# Fitting a nanobody to the strands of a polyketide cyclase

The surface this nanobody covers is a run of β-strands edged by loops, on a polyketide cyclase from Intrasporangiaceae. It mixes aromatic rings and exposed backbone with charges of both signs.

Target sequence: MFTLTRESALPPAELWQRLAALGDHADSVPLTTTIADPGAPAPGWRFTARTALGPLRFDDSMFVEEWEPPRRWRVRKTGFLKGWAEAVVTPTAGGSRLTWTEELWFELPGLTGVTRRVGDVLGPLIFGPVVNRLARADR

Starting nanobody: EVQLVESGGGQVETGGSLRLSCQASGSTSSIEVMAWFRQRPGKEREFVATIDIGSGATTYGSSVKGRFTISRDNAKSTVYLQMNSLKPEDTAVYYCYALLKKGKSWGQGTQVTVSS

This is the structural model for those sequences.
Amino acid sequence: MFTLTRESALPPAELWQRLAALGDHADSVPLTTTIADPGAPAPGWRFTARTALGPLRFDDSMFVEEWEPPRRWRVRKTGFLKGWAEAVVTPTAGGSRLTWTEELWFELPGLTGVTRRVGDVLGPLIFGPVVNRLARADR
Amino acid sequence: EVQLVESGGGQVETGGSLRLSCQASGSTSSIEVMAWFRQRPGKEREFVATIDIGSGATTYGSSVKGRFTISRDNAKSTVYLQMNSLKPEDTAVYYCYALLKKGKSWGQGTQVTVSS
């Protein structure tokens, strides 16, 4: 697994609102459209982050495991990409802190462990810009 | 479409054990993940445990880890929750949840009451 931590000038409530808007991720993440259950996120609420580059599409299907506003959520990845992601908001003197923890793998016979290790190395590179964008105060 | 029926709820004293069952029927081959959630009195529904039907991988909520065990019998389309070392704060309605290739399904719930 990997952990990304970002300081933010946003008040904790505003950072949480960005993180909690799971259905609106297309507005804040390049090339990505979110397909989600109706209503507000809650335990069992499903969503799919669809990333597309021309004819190529990748679906990251998830459901909410834990929903603890205004501080924390946790989601389970259930599609071809397996794993989980957790986001935590912490108040700070300068605003807030986003802590993002994630683990990723593909279920491939004999290769699952390798893909998990690849996810640990590449995950920070892929998700670092996403987490930076969520924490930016000038949005 | 998948229907889920929970059973095995009841009353037990602190420190006791219960085993919940959730039997799935209908299009059960479409089930990818089975899970248990619970709703304690006056609280939001919360995650308890999951099992990935294909890989058998399990995860647990922090408040139940080490005390509860989720398991499956794929031949019977049944998932179990073994609850050991029960505490009064485990008193809740326990819901079975199935994640399908398209869609999701909830059971109606089974009451677990842990007395002191």
């Amino acid at each position: 697994m990997f952990t990304l931590t970002r300081e933010s000038a946003l008040p904790p409530a505003e950072l949480w609102q960005r993180l909690a808007a799971l259905g609106d991720h297309a507005d804040s993440v390049p090339l990505t459209t979110t397909i989600a259950d109706p209503g507000a996120p809650a335990p069992g609420w499903r969503f799919t982050a669809r990333t597309a580059l021309g004819p190529l599409r990748f679906d990251d299907s998830m459901f909410v495991e834990e929903w603890e506003p205004p501080r924390r959520w946790r989601v389970r990845k259930t599609g071809f990409l397996k794993g989980w992601a957790e986001a935590v908001v912490t108040p700070t003197a300068g605003g807030s802190r986003l802590t993002w923890t994630e683990e990723l793998w593909f279920e491939l016979p004999g290769l699952t462990g390798v893909t998990r290790r690849v996810g640990d190395v590449l995950g920070p590179l892929i998700f670092g810009p996403v987490v930076n964008r969520l924490a930016r105060a000038d949005r | 479409e998948v229907q889920l029926v929970e059973s095995g709820g009841g009353q037990v004293e602190t420190g006791g054990s219960l085993r919940l069952s959730c039997q799935a029927s209908g299009s059960t081959s479409s089930i990818e993940v089975m899970a248990w959630f619970r709703q304690r009195p006056g609280k939001e529904r919360e995650f308890v445990a999951t099992i990935d039907i294909g890989s058998g991988a399990t995860t647990y909520g922090s408040s139940v880890k080490g005390r509860f065990t989720i398991s499956r019998d794929n031949a019977k389309s049944t998932v179990y929750l073994q609850m050991n070392s029960l505490k009064p704060e485990d008193t809740a309605v326990y819901y079975c949840y199935a994640l399908l290739k398209k869609g999701k399904s909830w059971g109606q719930g089974t009451q677990v009451t842990v007395s002191s």

All structures and binding outcomes here are computer predictions, not measurements. Numbering runs sequentially along each chain, without an antibody scheme, and residues belong to the binder unless marked as the target's.

At the start, V33, T50, Y97 and L99 gather around target F63, while D52 and K104 form salt bridges with target K82 and D37, respectively. Each variant is built on the current lead and compared with it.

## 1. Positions 55, 97 and 103

The first variant swaps S to T at position 55, Y to S at position 97 and G to L at position 103. It ranks far worse.

No reliable binding pose emerges. Y97 had rested against target F63 and hydrogen-bonded to the backbone of target G44. Serine is probably too short for either job, though the other swaps may contribute.

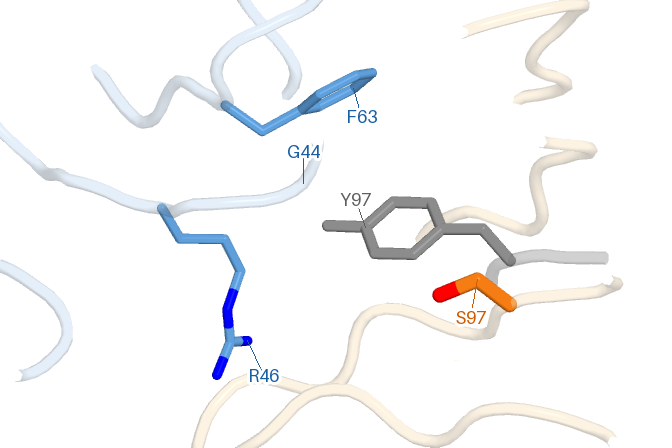
Y to S at position 97, with the old side chain gray, the new one orange and target G44, R46 and F63 blue. Only one of the repeated predictions is pictured each time, with dashes for its possible hydrogen bonds; only those that persist from model to model count as bonds in the text.

## 2. Positions 99 and 104

With L to D at position 99 and K to Q at position 104, predicted affinity is essentially unchanged.

D99 adds a salt bridge to target R46 and a hydrogen bond to target T78. However, Q104 gives up the salt bridge to target D37, and Y97 loses target G44. Gains and losses plausibly cancel, and the starting design remains the current lead.

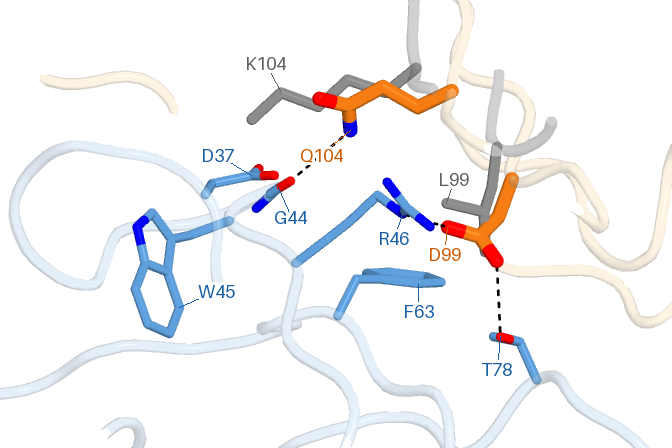
L to D at position 99 and K to Q at position 104, with target D37, R46 and T78.

## 3. Positions 52 and 103

Swapping D to E at position 52 and G to D at position 103 decreases predicted affinity.

Glutamate keeps the negative charge but loses the salt bridge to target K82, perhaps because its extra length misplaces the carboxylate. Position 103 only grazes target R46, before and after.

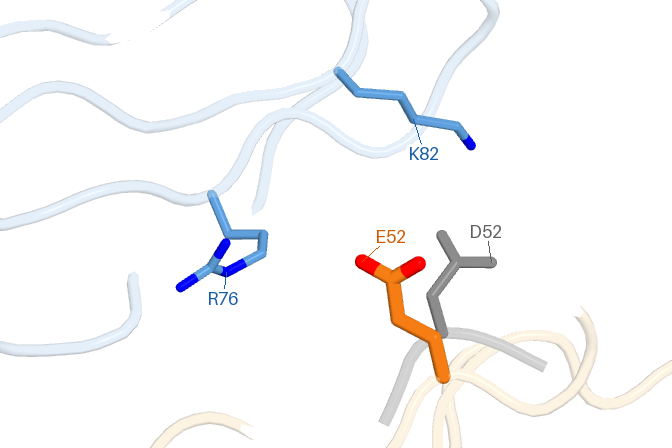
D to E at position 52, beside target R76 and K82.

## 4. Positions 59, 97 and 99

This variant combines T to Q at position 59, Y to F at position 97 and L to F at position 99. The modelled interface deteriorates.

Q59 still touches target R76 but loses the hydrogen bond. F97 has no hydroxyl to offer target G44 and leaves target F63, while F99 loses target T78. Together, these losses seem to outweigh a new backbone hydrogen bond from L100 to target R46.

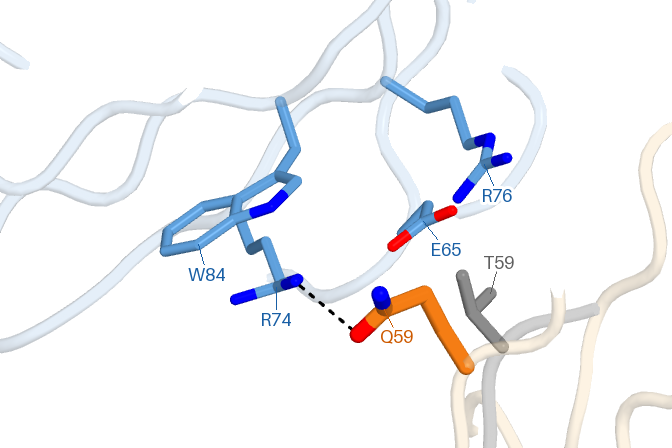
T to Q at position 59, among target E65, R74, R76 and W84.

## 5. Positions 99, 103 and 104

L to D at position 99 and K to Q at position 104 return, joined by G to R at position 103. The variant ranks better and becomes the current lead.

D99 again pairs with target R46, Q104 now hydrogen-bonds to target D37, and Y97 keeps target G44. Only R103 separates this from variant 2, yet it hardly meets the target. It may act by shaping the CDR3 loop, where the K101 backbone gains a hydrogen bond to target R46.

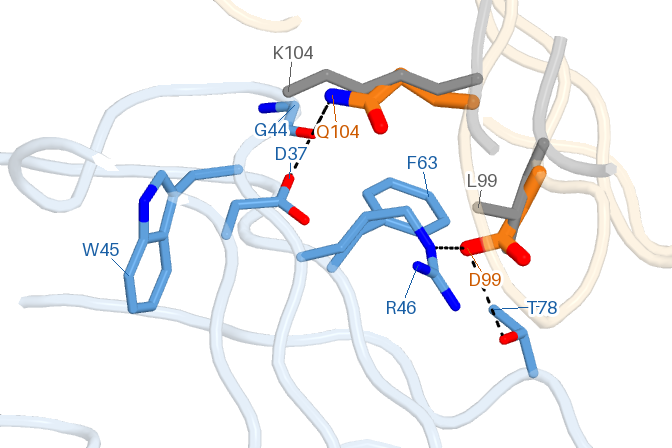
K to Q at position 104 and L to D at position 99, with target D37, G44, R46 and T78.

## 6. Positions 33, 52 and 102

After swapping V to D at position 33, D to W at position 52 and K to H at position 102, predicted affinity decreases sharply.

The binder cannot be placed with confidence. Likely costs include putting a charge where valine lay against target F63 and T78, and removing the acid that paired with target K82.

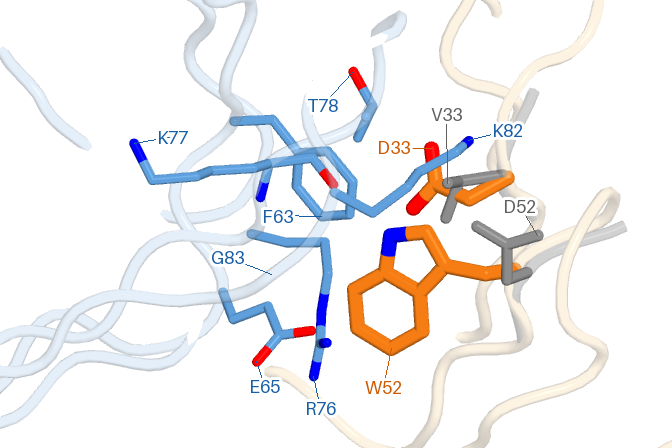
D to W at position 52 and V to D at position 33, overlaid on the earlier pose near target F63, T78 and K82.

## 7. Positions 50, 97 and 99

Next come T to R at position 50, Y to N at position 97 and D to E at position 99. The result ranks far worse.

The pose is too uncertain to read new contacts. All three original residues made hydrogen bonds, to target E65, G44 and T78 respectively, and changing their lengths could disrupt any of them.

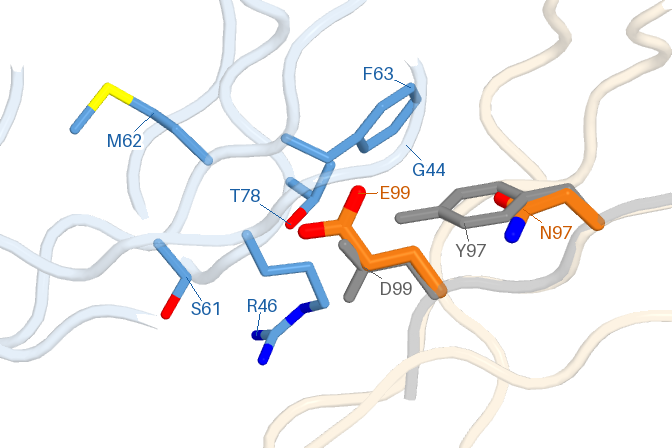
D to E at position 99 and Y to N at position 97, overlaid on the earlier pose near target G44, R46 and F63.

## 8. Positions 99 and 103

Pairing D to Q at position 99 with R to W at position 103 greatly decreases predicted affinity.

Glutamine removes the charge that paired with target R46, and tryptophan brings a bulky ring into CDR3. Without a dependable pose, the contacts cannot say which matters.

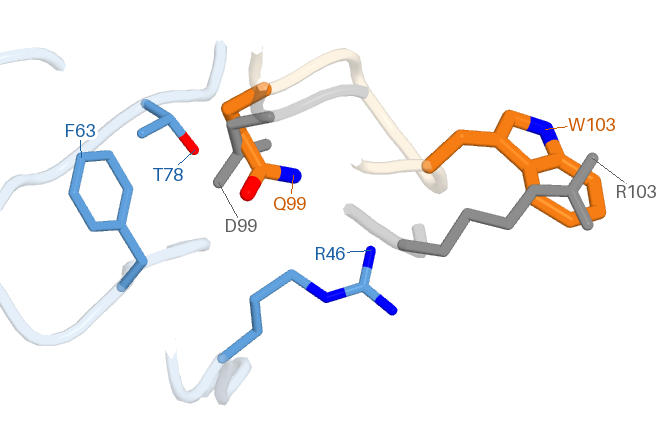
D to Q at position 99 and R to W at position 103, with target R46, F63 and T78.

## 9. Positions 33, 99 and 104

Here the swaps are V to D at position 33, D to W at position 99 and Q to I at position 104. The modelled interface deteriorates severely.

No convincing pose remains. Aspartate again replaces a nonpolar neighbour of target F63, while the other new side chains cannot reproduce the salt bridge to target R46 or the hydrogen bond to target D37. Any of these could be responsible.

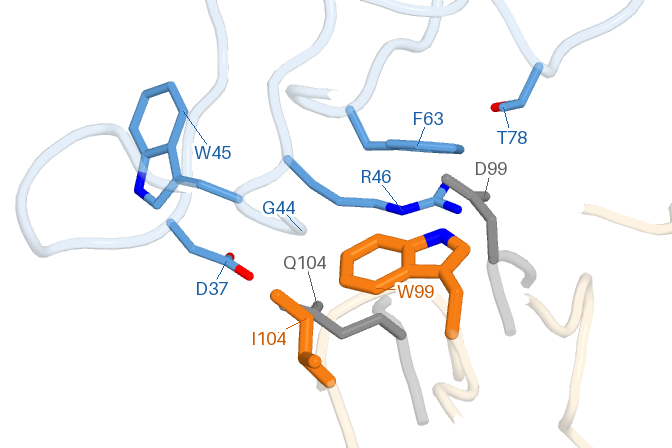
D to W at position 99 and Q to I at position 104, with target D37, R46 and F63.

## 10. Positions 52, 97 and 101

A variant carrying D to G at position 52, Y to W at position 97 and K to L at position 101 ranks far worse.

Its placement is uncertain. Glycine cannot form the salt bridge to target K82, and tryptophan, although aromatic, may fit poorly where tyrosine spanned target G44 and F63.

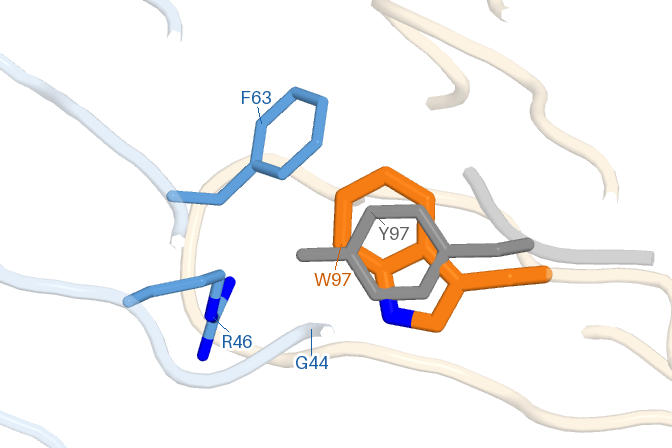
Y to W at position 97, beside target G44, R46 and F63.

## 11. Positions 52, 99 and 101

With D to S at position 52, D to E at position 99 and K to R at position 101, predicted affinity decreases steeply.

S52 trades the salt bridge with target K82 for a hydrogen bond to target E107. E99 still pairs with target R46 but loses target F63 and the hydrogen bond to target T78. Positions 97, 101 and 104 also shed hydrogen bonds, suggesting that conserving charge in CDR3 is not enough to conserve its fit.

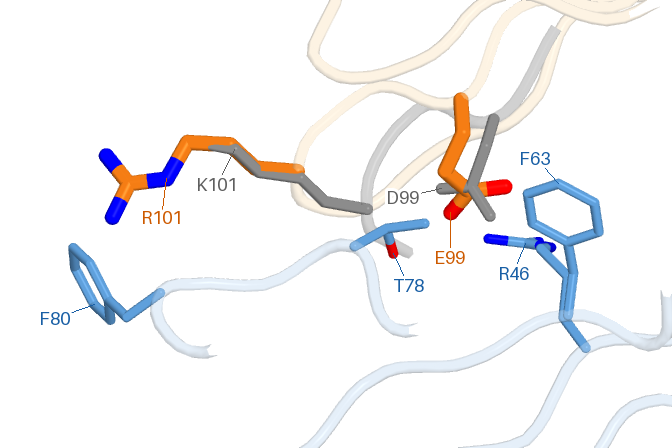
D to E at position 99 and K to R at position 101, with target R46, F63, T78 and F80.

## 12. Positions 55, 97 and 99

This variant takes S to A at position 55, Y to V at position 97 and D to A at position 99. It ranks much worse.

No trustworthy pose is found. The smaller side chains at 97 and 99 lack the polar groups that reached target G44, R46 and T78, a plausible cause.

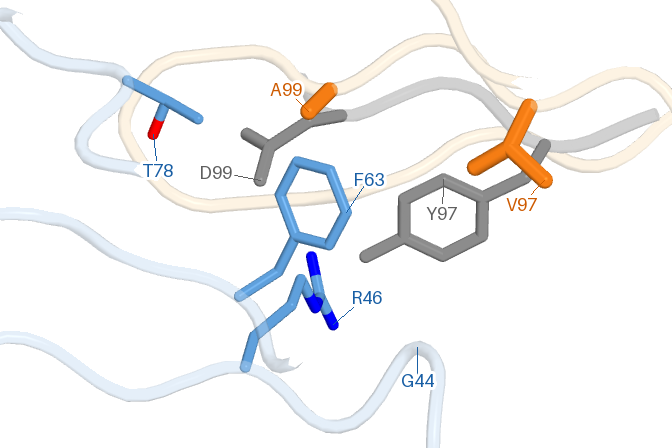
D to A at position 99 and Y to V at position 97, with target G44, R46, F63 and T78.

## 13. Positions 33 and 97

On swapping V to Y at position 33 and Y to H at position 97, the modelled interface deteriorates markedly.

Both positions had touched target F63. Tyrosine may crowd valine's spot and histidine may underfill tyrosine's, but the pose is too doubtful to confirm either.

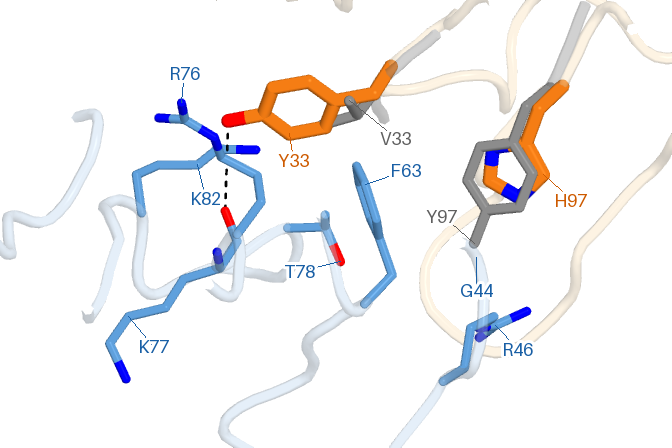
V to Y at position 33 and Y to H at position 97, with target G44, F63, R76 and T78.

## 14. Positions 31 and 99

Combining I to G at position 31 with D to Q at position 99 increases predicted affinity. Both swaps enter the current lead.

I31 had no stable contact, whereas the G31 backbone hydrogen-bonds to target K82. Q99 gives up the salt bridge but keeps target F63 and T78. The K101 backbone also gains hydrogen bonds to target T78, although Y97 lets go of target G44 and E32 loses its salt bridge to target K82.

Q99 also appeared in variant 8, so perhaps W103 caused that drop, or glutamine needs G31 alongside it.

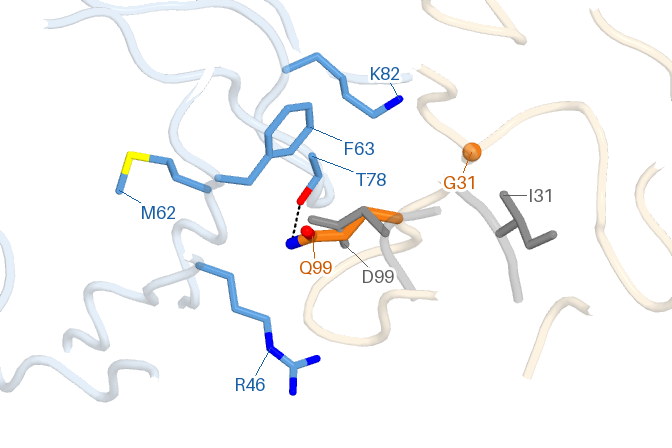
D to Q at position 99 and I to G at position 31, with target R46, F63, T78 and K82.

## 15. Positions 100, 101 and 102

Three CDR3 neighbours change: L to F at position 100, K to F at position 101 and K to H at position 102. The modelled interface improves, making this the current lead.

F101 keeps the backbone bonds to target T78 and settles against target G79 and F80. H102 removes a lysine that sat near the positive target R50, and its backbone reaches target S61 as well as target R46. F100 only brushes target T78, and D52 loses its salt bridge. Added packing and reduced repulsion may both help.

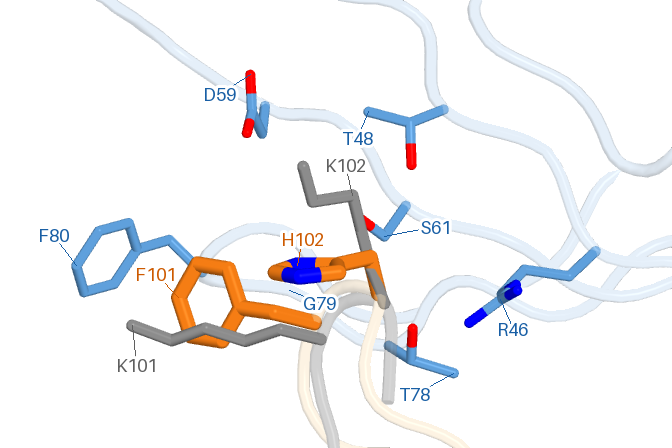
K to F at position 101 and K to H at position 102, with target R46, S61, T78, G79 and F80.

## 16. Positions 35 and 104

With A to M at position 35 and Q to E at position 104, the variant ranks far worse.

It has no reliable pose. A35 sat just at the edge of target F63, where methionine may lack room. Q104 lay against target R46, and although glutamate might suit that arginine, the nearby target D37 could repel it.

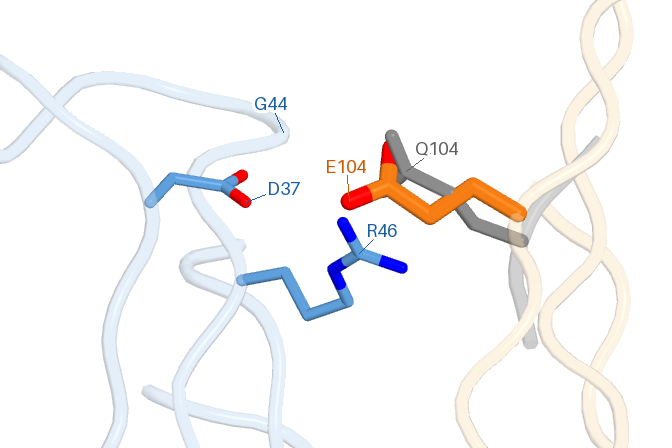
Q to E at position 104, overlaid on the earlier pose near target D37, G44 and R46.

## What this target wants from a binder

The best design is variant 15, which ranks far better than the start and has a confidently predicted interface. It carries G31, Q99, F100, F101, H102, R103 and Q104.

Final sequence: EVQLVESGGGQVETGGSLRLSCQASGSTSSGEVMAWFRQRPGKEREFVATIDIGSGATTYGSSVKGRFTISRDNAKSTVYLQMNSLKPEDTAVYYCYAQFFHRQSWGQGTQVTVSS

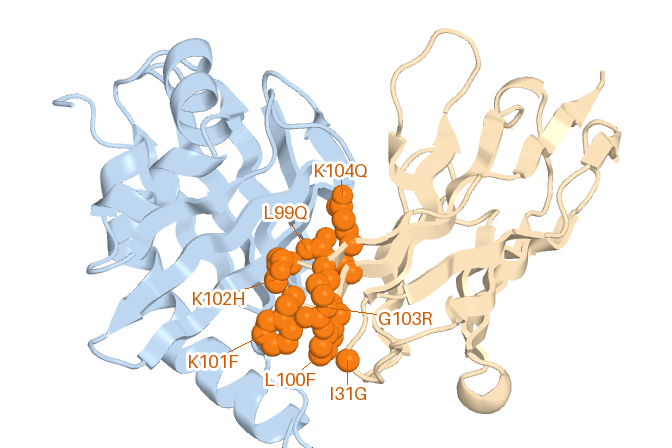
The whole final complex, with the target pale blue, the binder pale orange and side chains that differ from the start as orange spheres.

The predictions favor a compact, nonpolar V33 and the rings of F37 and Y97 around target F63. At position 99 they favor a side chain that touches that ring while hydrogen-bonding to target T78. Aspartate or glutamine can serve, depending on the accompanying swaps.

Around this core, the preferred design uses short polar T50, S55 and T59 for hydrogen bonds to target E65, E107, R74 and R76. Backbone hydrogen bonds come from positions 31, 101 and 102. The predictions also favor an aromatic ring at 101 against target F80, a largely neutral residue at 102, arginine at 103 and glutamine at 104.

The warnings are tentative because the swaps came in groups. The predictions argue against charge or bulk at 33, replacing Y97 or D52, and placing glutamate, alanine or a large ring at 99. They also argue against combining a larger side chain at 35 with an acid at 104.